Engineer: The target is the endoribonuclease YbeY from Alphaproteobacteria: MITVEADISDLWPEQSNWEALAQTACQQAVSVSASDFLLAKDYETEISVCFSDNDTVHALNKTWRDKDRPTNVLSFPMMEAEELAEIKNRVGSECLLGDIILAFDVAKKEALEKGISLENHVTHLITHGTLHLLGYDHILDNEAEIMEDLERKALAQLDIPDPYSDHETGKEGLDG

The starting minibinder is: QREDLEELHDIVLRYAGSEAVDFEVRRLLRRFEELAAMDPGSAEFRERLRRYKRRVRALIKQYEEWERRRQ

The two are predicted to dock like this:
Amino acid sequence: MITVEADISDLWPEQSNWEALAQTACQQAVSVSASDFLLAKDYETEISVCFSDNDTVHALNKTWRDKDRPTNVLSFPMMEAEELAEIKNRVGSECLLGDIILAFDVAKKEALEKGISLENHVTHLITHGTLHLLGYDHILDNEAEIMEDLERKALAQLDIPDPYSDHETGKEGLDG
Amino acid sequence: QREDLEELHDIVLRYAGSEAVDFEVRRLLRRFEELAAMDPGSAEFRERLRRYKRRVRALIKQYEEWERRRQ
């Protein structure tokens, strides 16, 4: 069972249910992944999603990634692949998968530039971040293709259009 | 229960002032205030205290990783 703990900055519009959005996005990302066993009620898995600001994300990016700039989303895995394999064999395991931290102004700007709703764009960013927490990466071309296909699958189940469509030039600059 | 919460809080305070884990420390300080205001006999308190303990352990690992990276 996936439980999302959300921290929501006052910058984020209150008319949107951000906690429910994060819960749905994380569950769908897990459901399409190799770690879908985490959805079973026999397991207890926490994911943290912080709906944050540019300054917070900038400081984290500088400290942990040596990049002195904000970005759209950061993911901090707390489970290694070996640890995930171990808990799969131990029914009733509890774990903290990691943290996903979003920068409001970057996410909002990107949604506007793409002509999509903030909610759909943020759903994609959280899906992307969750896959990183599960050990997926996009350093190599084949890794990126696998990860993007999983993102498309998760978003399609939520009736969200393909963020990597031929008509959008592929300007999606997701960080991780 | 409440004594466990205070012990965990004392651990978090050892990391106060570290720039590397400042984000996590500030979050845990907020979680402490929330927990301190709850009924310690409630099921919700017990559940949130379990999660708080996991995050304190994660803070320690996070700091150790940062220290190792610096060397």
């Amino acid at each position: 069972m996936i439980t999302v703990e959300a921290d929501i900055s006052d910058l984020w519009p209150e008319q949107s249910n951000w906690e429910a959005l994060a819960q749905t996005a994380c569950q769908q990302a897990v459901s399409v992944s190799a770690s879908d066993f985490l959805l079973a009620k026999d397991y207890e898995t926490e994911i943290s999603v912080c709906f944050s600001d540019n300054d917070t994300v900038h400081a984290l990016n500088k400290t942990w990634r040596d990049k002195d700039r904000p970005t759209n989303v950061l993911s901090f895995p707390m489970m290694e692949a070996e640890e995930l394999a171990e808990i799969k064999n131990r029914v009733g395991s509890e774990c903290l998968l990691g943290d996903i931290i979003l920068a409001f102004d970057v996410a909002k700007k990107e949604a506007l530039e793409k002509g999509i709703s903030l909610e759909n764009h943020v759903t994609h960013l959280i899906t992307h971040g969750t896959l990183h927490l599960l050990g997926y990466d996009h350093i190599l071309d084949n890794e990126a293709e696998i990860m993007e296909d999983l993102e498309r699958k998760a978003l399609a189940q939520l009736d969200i259009p393909d963020p990597y469509s031929d008509h959008e030039t592929g300007k999606e600059g997701l960080d991780g | 229960q409440r004594e466990d919460l205070e012990e965990l809080h004392d651990i978090v305070l050892r990391y106060a002032g570290s720039e590397a884990v400042d984000f996590e420390v500030r979050r845990l300080l907020r979680r402490f205030e929330e927990l301190a205001a709850m009924d310690p006999g409630s099921a919700e308190f017990r559940e949130r205290l379990r999660r708080y303990k996991r995050r304190v352990r994660a803070l320690i690992k996070q700091y150790e990783e940062w220290e190792r990276r610096r060397q």

Where do they meet?

Analyst: The binder's second and third helices lie across target strands bearing acidic E5, D7, E44, E46, E94 and D99, beside a hydrophobic patch around L60, W64, F76 and M78. All structures and binding effects here are computed, not measured.

Engineer: What does R27→F/R30→K do to the starting design?

Analyst: Binder R27 hydrogen-bonds to target S48 and forms a salt bridge with D99, while R30 grazes target D7. Computed binding goes down. F27 lies against target D7, S48 and C50, and binder R55 loses its bridge to E5. Lost polar contacts may matter, but neither replacement can be singled out.

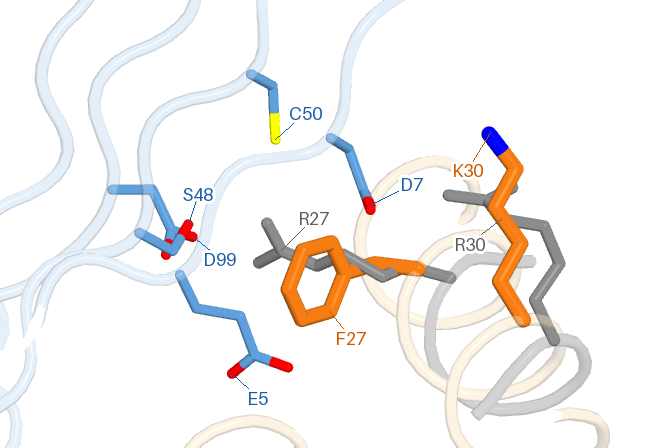
R27→F/R30→K, with old side chains gray, new ones orange, and target E5, D7, S48, C50 and D99 blue. Each close-up shows one of several predicted models, with close polar atoms joined by dashes; some don't hold up in repeat predictions, and the text doesn't count them.

Engineer: And E19→P/E24→K/R55→A?

Analyst: Binder E19 has no steady contact, E24 sits near the like-charged target D99, and R55 bridges target E5, E46 and D99. This variant comes out ahead in the prediction and becomes the incumbent, the design further replacements build on. K24 now pairs with D99, while P19 and A55 only brush the target. Turning repulsion into attraction plausibly outweighs the lost bridges.

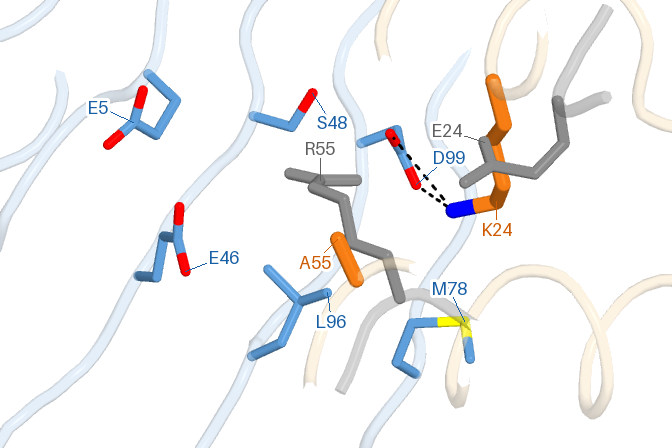
E24→K/R55→A with target E5, E46, L96 and D99.

Engineer: How about A20→Y/R26→S/R54→M?

Analyst: Binder A20, in a loop, rests against target W64 and makes a backbone hydrogen bond to it. R26 skims target T56, and R54 bridges target E46 and E94. Computed binding drops sharply. No reliable bound arrangement emerges, so crowding at position 20 and lost charge at 54 are only guesses.

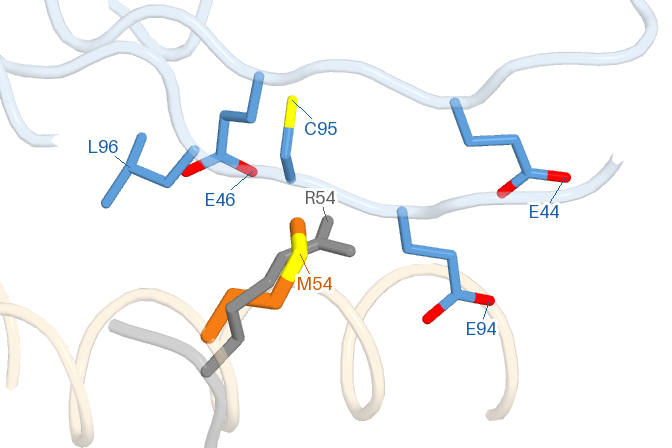
R54→M with target E44, E46, E94 and L96.

Engineer: What happens with A20→I/Q62→I/R69→F?

Analyst: All three old residues touch target W64, and Q62 also meets target F76. The variant comes out far behind in the prediction and cannot be placed with confidence. Branched or bulky side chains may spoil the fit around W64.

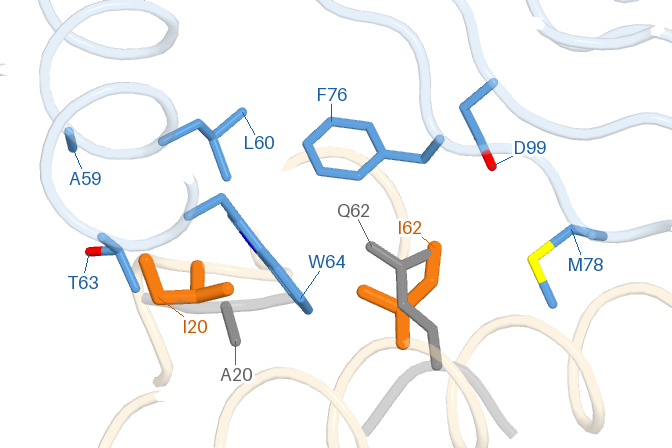
A20→I/Q62→I with target L60, T63, W64, F76 and M78.

Engineer: And F23→Q/R30→H/E47→K?

Analyst: Binder F23 nestles among target L60, F76, D99 and I101. In the incumbent, R30 bridges target D7, and E47 lies near target E44. These replacements are expected to hurt badly, leaving no dependable pose. Putting polar glutamine in a largely hydrophobic spot is a likely cause, though it is not isolated.

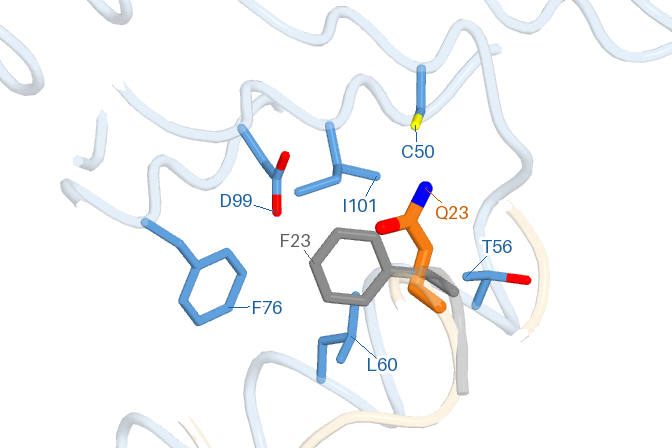
F23→Q with target L60, F76, D99 and I101.

Engineer: What about A20→W/R26→N/R54→N?

Analyst: The old residues contact target W64, T56 (faintly) and the E46 and E94 pair, respectively. Computed binding falls steeply, and the binder's placement is uncertain. Tryptophan may be too large for the loop position, and neutral asparagine cannot replace arginine's salt bridges.

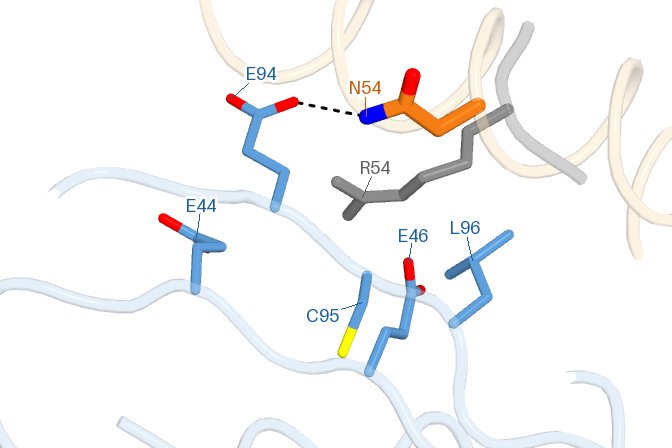
R54→N with target E44, E46, E94 and L96.

Engineer: How does R27→F/Y52→F fare?

Analyst: Binder R27 contacts target D7, S48 and D99, whereas Y52 has no steady partner. The prediction is essentially level, so the incumbent stays. F27 spreads over target E5, A6, D7 and S48, and that packing perhaps offsets the lost polar bonds.

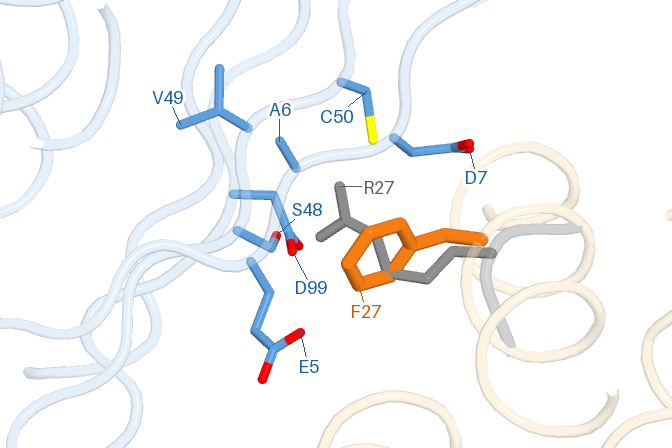
R27→F with target E5, A6, D7, S48 and D99.

Engineer: And R27→F/A58→G/Q62→M?

Analyst: R27 has those same partners, A58 grazes target M78 and L96, and Q62 leans on target W64 and F76. Computed binding goes up, making this the incumbent. F27 covers target E5, A6 and D7, and G58 remains marginal. M62 keeps glutamine's contacts and adds M78, while binder E65 now reaches W64. Flexible, nonpolar methionine probably suits this patch, though the gain belongs to the whole set.

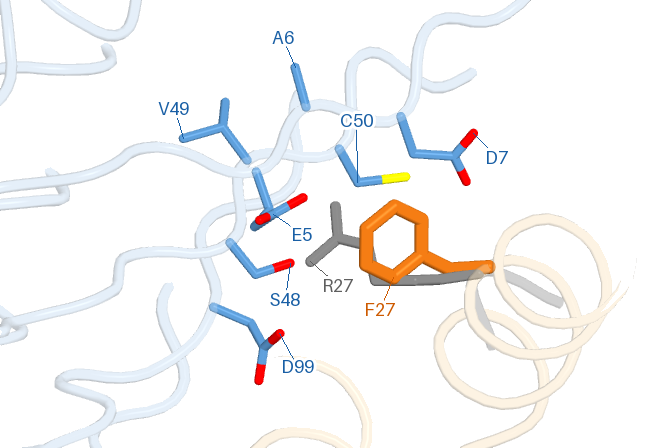
R27→F beside target E5, A6, D7, S48 and D99.

Engineer: What does R31→M/R50→H/R51→Q do?

Analyst: Binder R31 and R51 bridge target E5, and R50 bridges target E44 and E94. The variant comes out behind in the prediction. M31 and Q51 scarcely reach E5, and H50 hydrogen-bonds to E94. Binder R48 and R57 pick up bridges, but K61 loses its own. Removing so much positive charge opposite acidic strands is the likely cost.

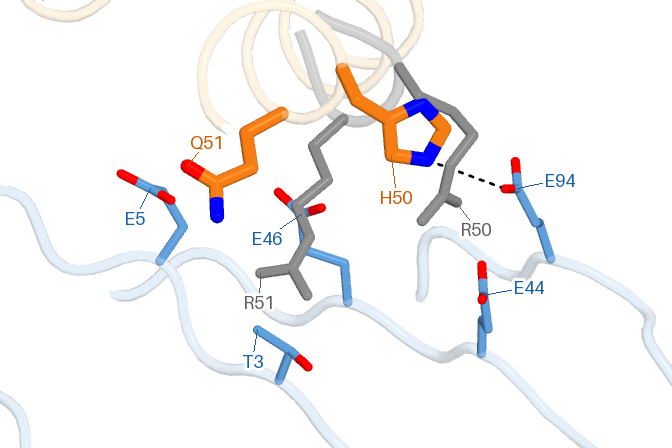
R50→H/R51→Q with target E5, E44, E46 and E94.

Engineer: And K24→T/R54→V?

Analyst: Binder K24 pairs with target D99, while R54 bridges target E44, E46 and E94 and lies along C95 and L96. The pair is expected to hurt. T24 hydrogen-bonds to D99 and V54 keeps the packing, which suggests the missing charges matter.

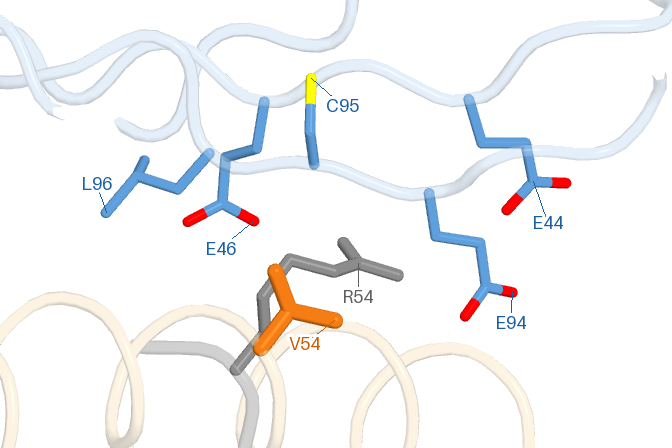
R54→V with target E44, E46, E94, C95 and L96.

Engineer: What about P19→E/F27→Q?

Analyst: Binder P19 brushes target L60 and T63, and F27 covers target E5, A6 and D7. Computed binding hardly moves, and the incumbent is kept. E19 is as peripheral as proline, while Q27 touches D7 and hydrogen-bonds to target S48. Both positions seem tolerant.

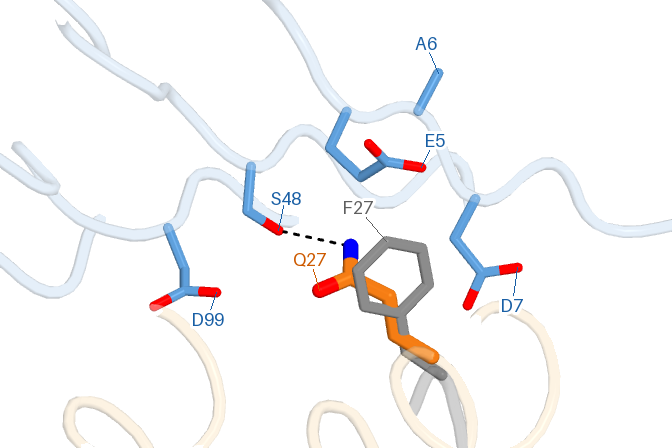
F27→Q with target E5, A6, D7 and S48.

Engineer: How does A20→V/K24→N/A55→L do?

Analyst: Binder A20 sits against target W64, K24 bridges target D99, and A55 just reaches target L96. The variant lands far behind in the prediction, without a trustworthy pose. Even valine may crowd position 20, although the lost lysine or added leucine could also be responsible.

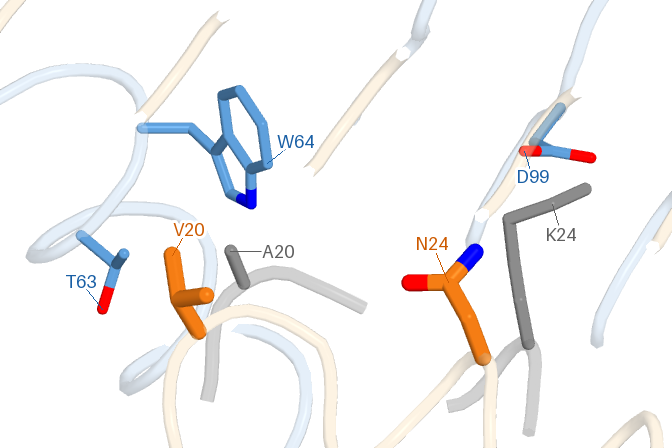
A20→V/K24→N with target T63, W64 and D99.

Engineer: And R54→F/K61→F/E65→T?

Analyst: Binder R54 bridges the target's glutamate cluster, K61 bridges target E83 and hydrogen-bonds to the M78 backbone, and E65 touches target W64. Computed binding goes down. F54 rests on target E94 and L96, F61 on M78, and T65 on W64. The rings apparently cannot make up for the lost charge pairs.

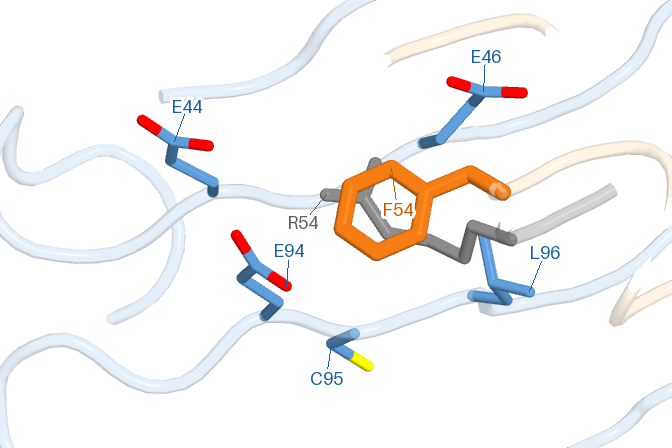
R54→F with target E44, E46, E94 and L96.

Engineer: What happens with R30→K/E34→R?

Analyst: Binder R30 bridges target D7, and E34 has no stable contact. These replacements are expected to help, and they join the incumbent. K30 keeps the bridge and also packs against D7, R34 pairs with target E5, and binder R31 gains a bridge to target E46. Reversing a negative charge near these acids probably contributes.

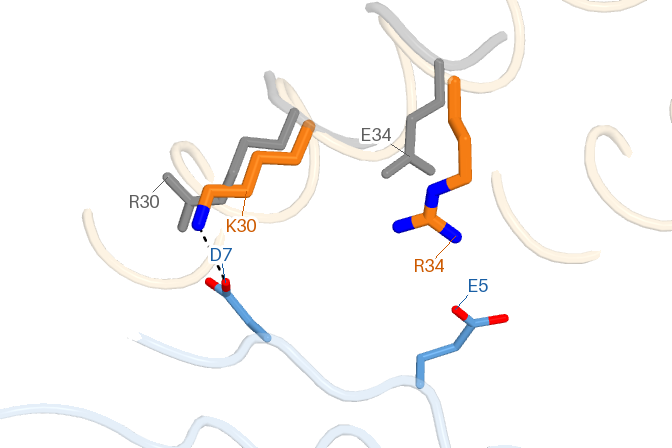
R30→K/E34→R with target E5 and D7.

Engineer: And R26→Q/R50→Y/G58→L?

Analyst: Binder R26 skims target T56, R50 bridges target E44 and E94, and G58 grazes target M78 and L96. Computed binding goes down a long way. Q26 has no steady partner, Y50 hydrogen-bonds to both glutamates, and L58 presses against M78 and L96. Lost charge or added bulk may contribute, but the contacts do not explain so large a drop.

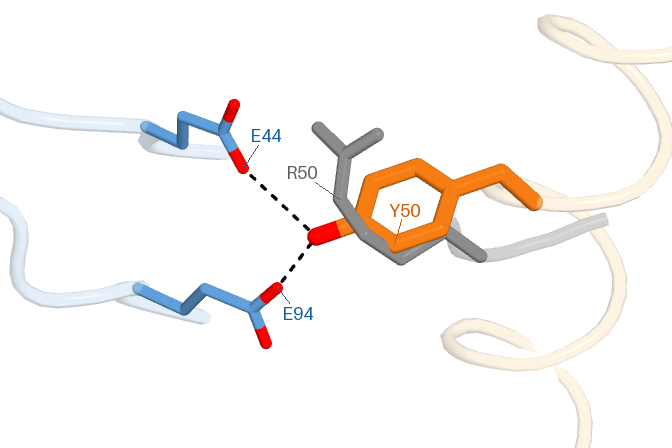
R50→Y with target E44 and E94.

Engineer: What about R54→I/M62→F/W66→Y?

Analyst: Binder R54 bridges target E94 and lies along C95 and L96. M62 touches target W64, F76 and M78, and W66 touches target T63 and W64. The variant comes out behind in the prediction. F62 and Y66 keep the same partners, whereas I54 only rests against E94. That points toward position 54, without clearing the other two.

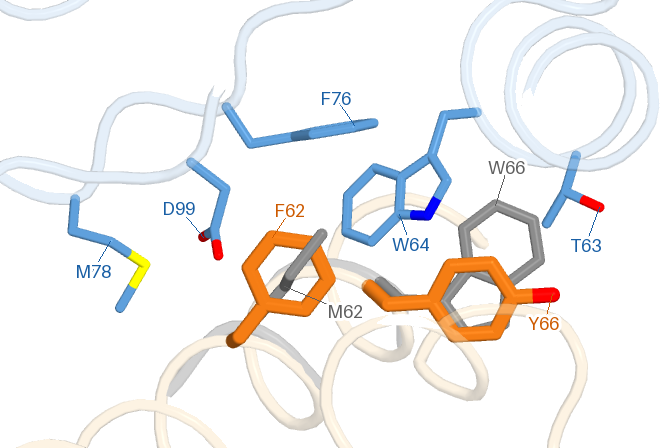
M62→F/W66→Y with target T63, W64, F76 and M78.

Engineer: Which design is best overall?

Analyst: The incumbent, carrying E19→P/E24→K/R55→A, R27→F/A58→G/Q62→M and R30→K/E34→R. It comes out far ahead of the start in the prediction, with a confidently modelled interface. Its sequence is: QREDLEELHDIVLRYAGSPAVDFKVRFLLKRFERLAAMDPGSAEFRERLRRYKRAVRGLIKMYEEWERRRQ

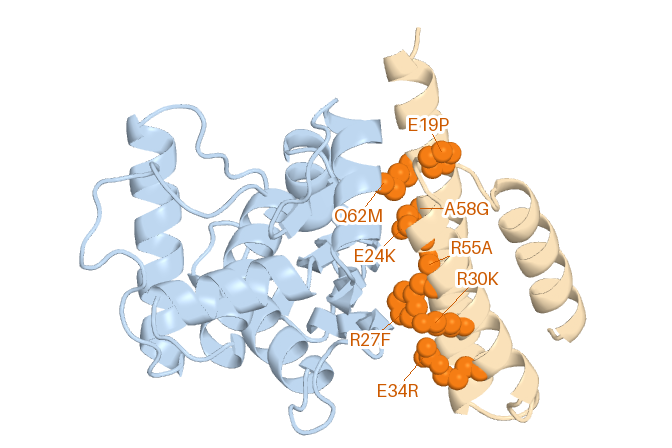
The final complex, with the target pale blue, the binder pale orange and side chains that differ from the start as orange spheres.

Engineer: So what does this target want from a binder?

Analyst: The predictions favor long, positive side chains facing its acids. Binder K24 meets target D99, K30 meets D7, and R31, R34 and R51 gather around E5. Binder R50 and R54 serve the target's E44 and E94 region, and K61 meets E83.

They also favor nonpolar packing on the hydrophobic patch: binder F23 against target L60, F76 and I101, and small A20, flexible M62 and aromatic W66 around target W64. Binder positions 19 and 27 appear more forgiving.

The predictions argue against enlarging binder A20, making F23 polar, putting an acid opposite target D99, or removing the charge from binder R50 or R54. Every variant that replaces A20 or R54 falls behind, but replacements always come in groups, so each single-position preference remains an inference.